# Design review: a nanobody against ribosomal protein bS16

The starting design was a nanobody (VHH) that lay across the strands of bS16, a protein of the bacterial small ribosomal subunit. All structures and binding outcomes here were computed, and none came from an experiment.

Target: MAVKIRLQRFGAHKRPFYRIVASESTKPRDGKFLEILGTYEPIDGVVKFDNDKVQKWISNGAQPTETVRSLFKKYNLK

Starting design: EVQLLESGGGEVQPGGSLRLSCAASGFTFSIFYMSWYRQAPGKQREWVSTIFSSGGTVYAESVKGRFTISRDNAKNTLYLQMSSLRAEDTAVYYCATFVGEGSGGFWTNMEEYWGQGTLVTVKP

Modelled complex:
């Protein structure tokens, strides 16, 4: 029932890559998610996220994790 | 309008090589990452490799050292060079991306797109 907006780790230790996902808050280590909302490539500093989908999930009660909130602040997502 | 079309699959002996291609259209190819996935019969689809717009690459542990992902932005084409193939590499291989409209960090209509797949069979 509760939904989080979180980073899903993807890629190797030396070059991490993340997808930004909406997923149910129970047992996230299964890798299940409801929707992909964007991507984050930390080595290259590239963030792409679908602002409309993110705002829609937040308005429906989804909670960003602390890491995602920090990314939203850095890239000025309300 | 986004289209991804894989090709290059076929039957090969253990230890052999194949090169897969994925022709892309309908989006600005050069600014999005591209990935290869595969799905063996009766198994979940698994991630194989990703190449970023910068040219950086990452690989699943099961294919490191044997597979090489590359892209040609002038031809809007993604490649997977596979070598030292094993029976466990038998699968349908898919290219995939996550693309939308926008710039910087502000994007809309981002969706995941998949090709129809190309079958690779490595004889036991």
């Amino acid at each position: 029932m509760a939904v989080k907006i979180r980073l899903q780790r993807f890629g190797a230790h030396k070059r991490p890559f993340y997808r930004i996902v909406a997923s149910e808050s129970t047992k996230p280590r299964d890798g299940k998610f409801l929707e992909i909302l964007g991507t984050y490539e930390p080595i290259d500093g590239v963030v792409k996220f679908d602002n409309d989908k993110v705002q829609k999930w937040i308005s429906n009660g989804a909670q960003p994790t602390e890491t995602v909130r920090s990314l939203f602040k850095k890239y000025n997502l309300k | 309008e986004v289209q991804l079309l894989e090709s290059g699959g076929g039957e090969v002996q253990p230890g052999g090589s194949l090169r897969l291609s994925c022709a892309a259209s309908g989006f600005t190819f050069s600014i999005f990452y591209m990935s290869w996935y595969r799905q063996a019969p009766g198994k979940q689809r698994e991630w194989v490799s990703t190449i970023f717009s910068s040219g950086g690459t990452v690989y699943a542990e099961s294919v490191k050292g044997r597979f090489t992902i590359s892209r040609d932005n002038a031809k809007n084409t993604l490649y997977l060079q596979m070598s030292s193939l094993r029976a466990e590499d038998t699968a349908v291989y898919y290219c995939a991306t996550f693309v939308g409209e926008g710039s910087g960090g502000f994007w809309t209509n981002m969706e995941e797109y998949w090709g129809q797949g190309t079958l690779v069979t490595v004889k036991p």

Numbering is sequential along each chain and follows no antibody scheme. Residues belong to the binder unless marked as the target's.

In CDR3, W107 paired its backbone with target F49 and N51, M110 rested on target K48, F49 and D50, and F98 covered target I36 through T39. E111 and E112 formed salt bridges with target K53 and R19, respectively. Y33 of CDR1 and F52 of CDR2 met target F17, while framework Y37 and W47 lay against target F10.

## CDR3 and the target's strands

Against the starting design, the first incumbent, G56->Y + F98->N + T108->N was predicted to give a far poorer binder. G56 and T108 had only grazed the target, so the likeliest cost was trading the F98 ring over target I36 for a small polar amide. The mutant could not be placed reliably, leaving its new contacts unknown.

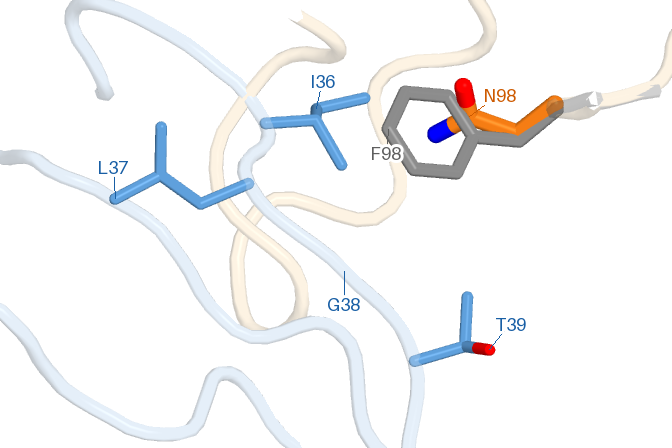
F98->N overlaid on the incumbent's pose, with the old side chain gray, the new one orange and target I36 through T39 blue. Dashes in these pictures mark polar contacts in a single prediction; a bond that most other predictions lack is treated as absent in the text.

With G104->D + T108->R + M110->N, the nanobody was expected to bind much less tightly. No dependable pose emerged. Asparagine may have been too short and polar to replace methionine against target K48 and F49, though two new charges also entered the loop.

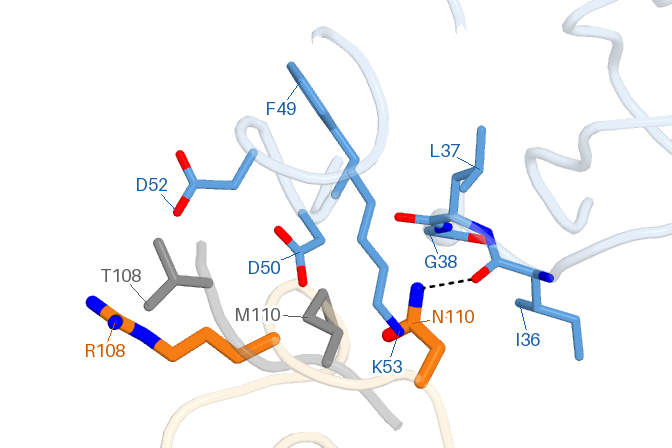
M110->N + T108->R near target F49, D50, D52 and K53.

My read on G56->P + M110->E + E112->I was a probable large loss in predicted affinity. Isoleucine could not keep the salt bridge to target R19, and glutamate at 110 risked repulsion from target D50. Both explanations rested on the old contacts, as the new pose was uncertain.

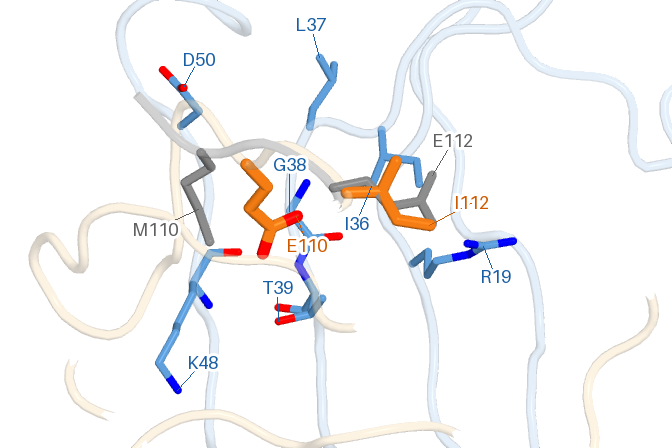
M110->E + E112->I overlaid on the incumbent's pose, with target R19, I36, K48 and D50.

Compared with the incumbent, V58->T + T108->N + M110->E was modelled as a far poorer binder. Its placement was unresolved. E112 remained this time, so suspicion fell on the charge at 110, although threonine also made the contact with target R15 more polar.

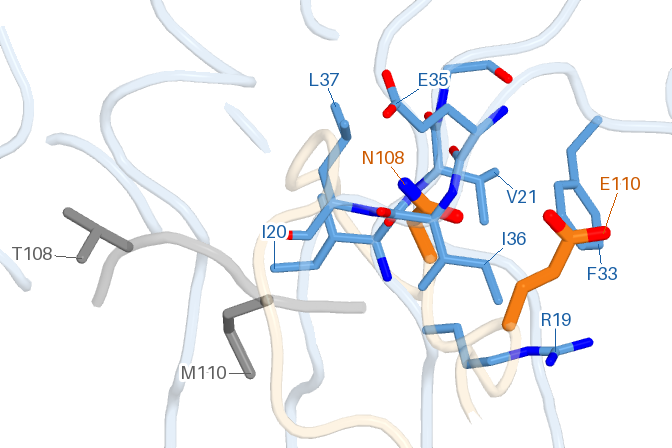
M110->E + T108->N overlaid on the incumbent's pose, with target R19, F33, E35 and I36.

With F32->P + G105->R + N109->R, binding was expected to be much weaker. F32 had leaned on target K48, and N109 had made a backbone hydrogen bond to target D50. No clear pose resulted, but losing the ring and crowding the loop with arginines were plausible causes.

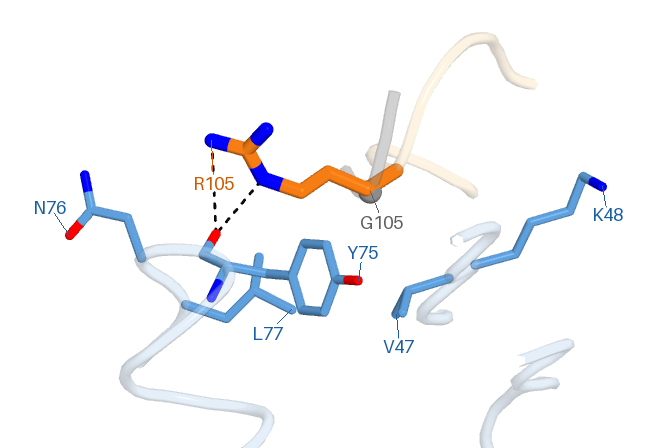
G105->R among target V47, K48, Y75 and L77.

## The CDR3 backbone beside target F49

I read F98->V + W107->F + M110->P as a probable loss in computed affinity. The new contacts were undetermined. Proline lacks an amide hydrogen and may have disrupted the backbone bonding of position 110 to target D50 and K53, while the other substitutions shrank packing side chains.

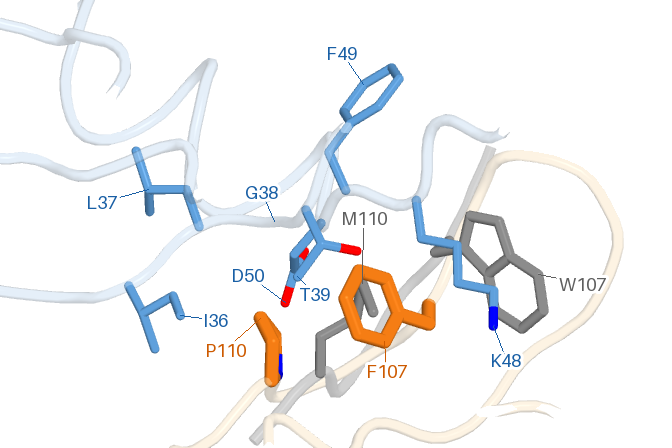
W107->F + M110->P beside target K48, F49 and D50.

Against the incumbent, G105->S + W107->F + M110->P was predicted to leave a far poorer binder. Both residues that had rested on target K48 from CDR3 were replaced again. Without a trustworthy pose, the contacts could not explain the steeper fall.

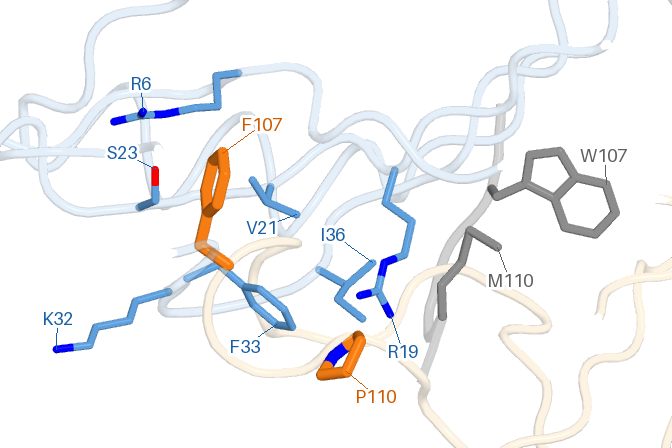
W107->F + M110->P overlaid on the incumbent's pose, with target R19, V21, F33 and I36.

With F52->R + F106->S + M110->W, the nanobody was expected to bind much less tightly. It found no settled position. Arginine may have been repelled by target R15, serine gave up the ring against target N51, and tryptophan may have overfilled methionine's place.

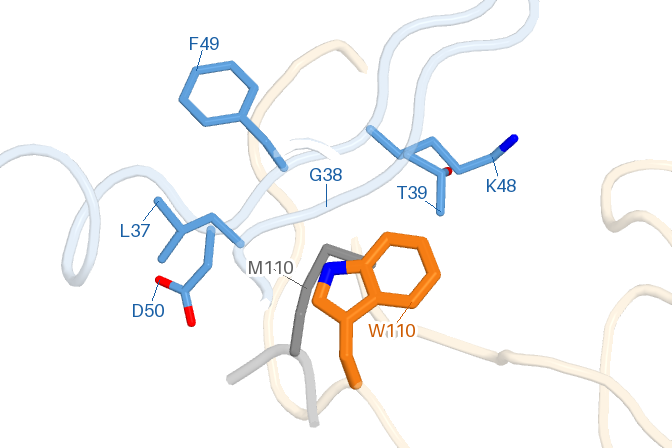
M110->W with target L37, G38, K48 and F49.

My read on G56->F + V58->Y + M110->E was a probable steep drop in predicted affinity. The pose was unreliable. Glutamate near target D50 was again suspect, but two new rings beside target R15 could also have crowded CDR2.

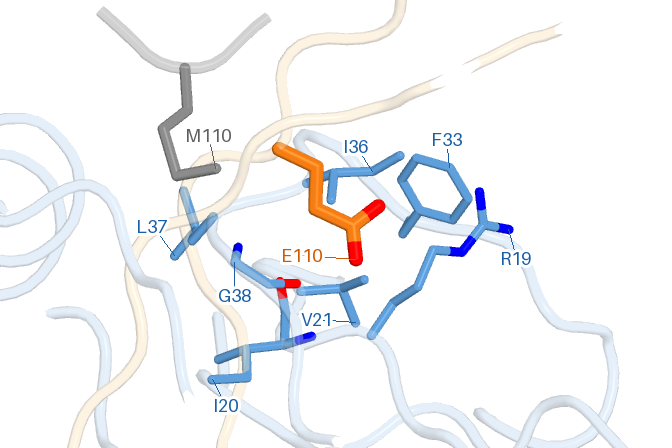
M110->E overlaid on the incumbent's pose, with target R19, F33, I36 and L37.

Relative to the incumbent, W107->F + T108->S + M110->P was modelled as a far poorer binder. T108 had only brushed target D50 and D52, so the recurring pair at 107 and 110 seemed the likelier cause, though no firm pose confirmed it.

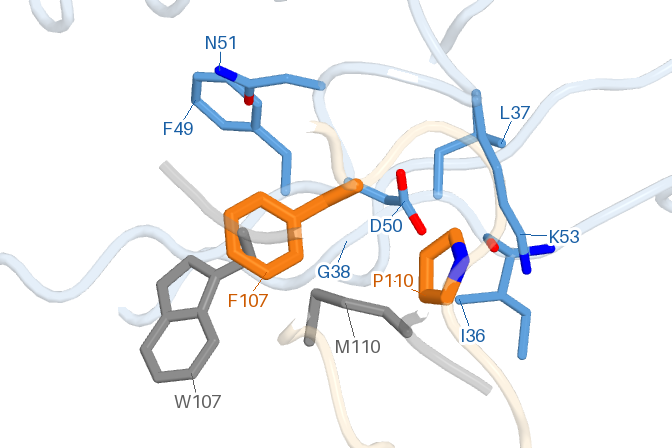
W107->F + M110->P overlaid on the incumbent's pose, with target F49, D50, N51 and K53.

With V58->S + G105->S + M110->P, binding was expected to be weaker. Keeping W107 did not secure a convincing pose. That fitted proline disturbing the backbone bonds to target D50 and K53, without isolating it from the serines.

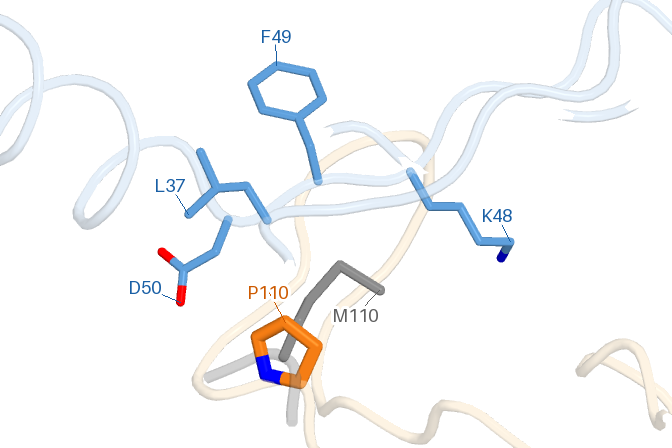
M110->P beside target L37, K48, F49 and D50.

I read F29->I + W107->F + M110->I as a probable large loss in computed affinity. F29 had made no lasting target contact, and the mutant's contacts were unresolved. Hydrophobicity alone may have been insufficient beside target K48, where tryptophan had offered breadth and methionine flexibility.

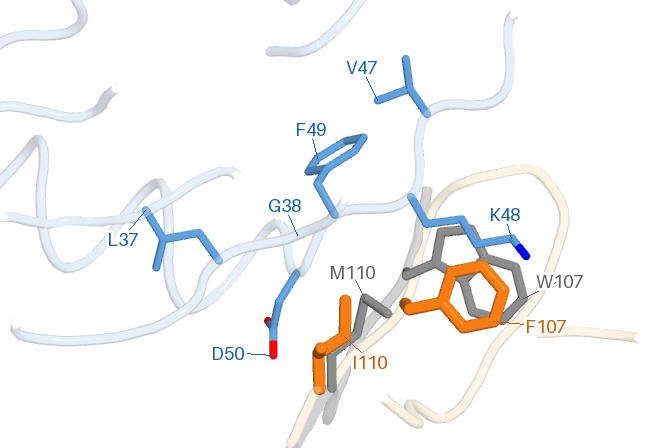
M110->I + W107->F with target G38 and V47 through D50.

## CDR2, CDR3 and the flanks of the site

Against the incumbent, F32->S + T50->W + F52->W was predicted to give a far poorer binder. F52 had fitted against target R15, F17 and E41, and two tryptophans may have overfilled that area. Serine also removed the ring on target K48. No reliable pose distinguished these explanations.

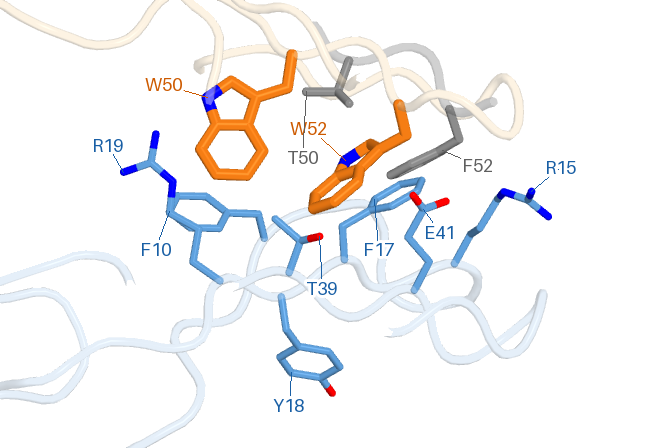
F52->W + T50->W among target F10, R15, F17 and E41.

With G56->D + G105->I + F106->P, the nanobody was expected to bind less tightly. Its placement was doubtful. Replacing a flexible glycine and the ring on target N51 may have distorted the approach to W107, outweighing any attraction between aspartate and target R15.

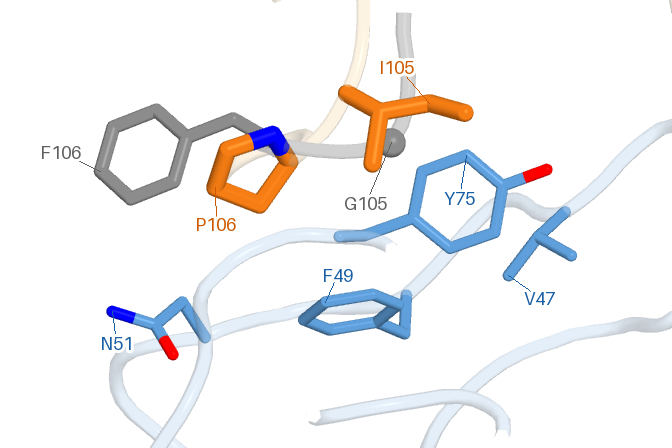
G105->I + F106->P near target V47, F49, N51 and Y75.

My read on I31->K + V58->S + F98->I was a probable gain in predicted affinity, and this mutant became the incumbent. K31 kept the backbone hydrogen bond to target K48. S58 stayed against target R15 and added a hydrogen bond to the backbone of target A12. I98 retained target I36 and T39, exchanging target L37 and G38 for R19. Elsewhere, Y33 gained packing on target E41, W47 on target F17 and M110 on target G38. The smaller side chain at 98 may have let the surfaces settle closer, but no substitution could be credited alone.

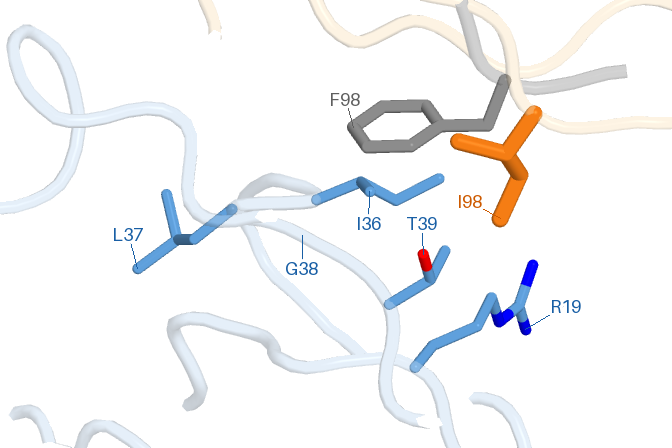
F98->I with target R19 and I36 through T39.

Against the new incumbent, F32->Y + S58->Y + F106->W was predicted to leave a far poorer binder. All three side chains grew, where their predecessors had met target K48, R15 and N51, respectively. Crowding was plausible, and Y58 had appeared in an earlier loss, but the pose was too uncertain to tell.

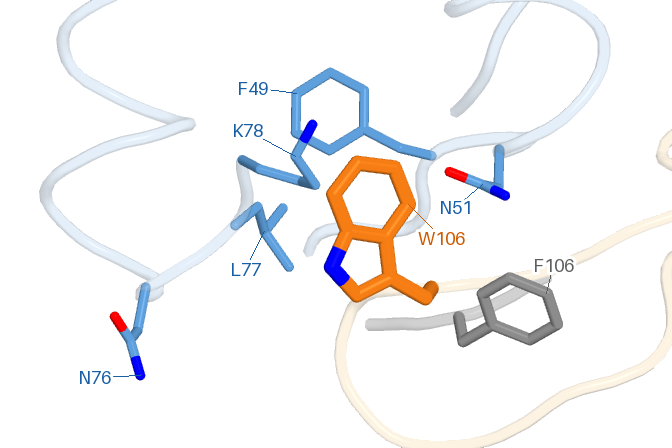
F106->W near target F49, N51, N76 and L77.

With S58->V + Y59->F + G105->S, the nanobody was expected to bind more tightly, and all three were carried forward. Restoring valine traded the hydrogen bond for packing on target G11, A12, R15 and F17. F59, like tyrosine, only skimmed target A12. Where glycine had made light contact, S105 rested on target V47 and paired its backbone with target F49. That extended pairing may have helped, although S105 had also appeared in losing mutants, both carrying P110.

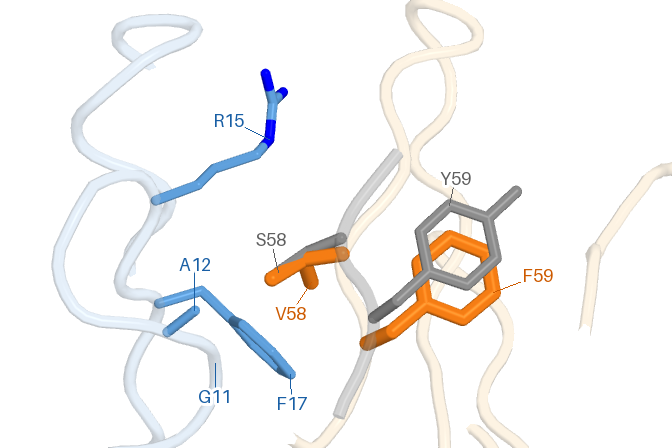
S58->V + Y59->F beside target G11, A12, R15 and F17.

## The whole interface

The best design carried I31->K + Y59->F + F98->I + G105->S. It was predicted to bind far better than the start, with moderate confidence in the modelled interface.

Final design: EVQLLESGGGEVQPGGSLRLSCAASGFTFSKFYMSWYRQAPGKQREWVSTIFSSGGTVFAESVKGRFTISRDNAKNTLYLQMSSLRAEDTAVYYCATIVGEGSGSFWTNMEEYWGQGTLVTVKP

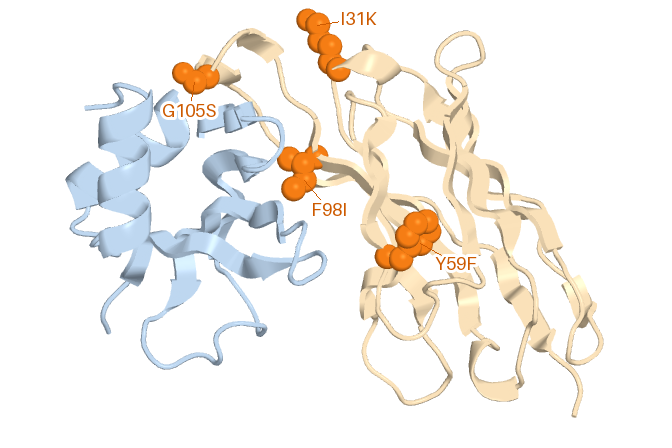
The final complex, with the target pale blue, the binder pale orange and side chains that differ from the start as orange spheres.

The predictions favored a CDR3 that bonded through its backbone to target F49 through N51, with serine at 105, aromatics at 106 and 107, and flexible methionine at 110. The best design also held hydrophobic isoleucine at 98 over target I36, and acidic residues at 111 and 112 facing target K53 and R19. Aromatic Y33, Y37, W47 and F52 covered the patch around target F10 and F17, with a compact residue at 58.

The predictions disfavored proline in the contacting loops, extra bulk at 50, 52 or 58, phenylalanine at 107, and every replacement tried at 110. Because substitutions always came in groups, these cautions apply most firmly to the combinations tried.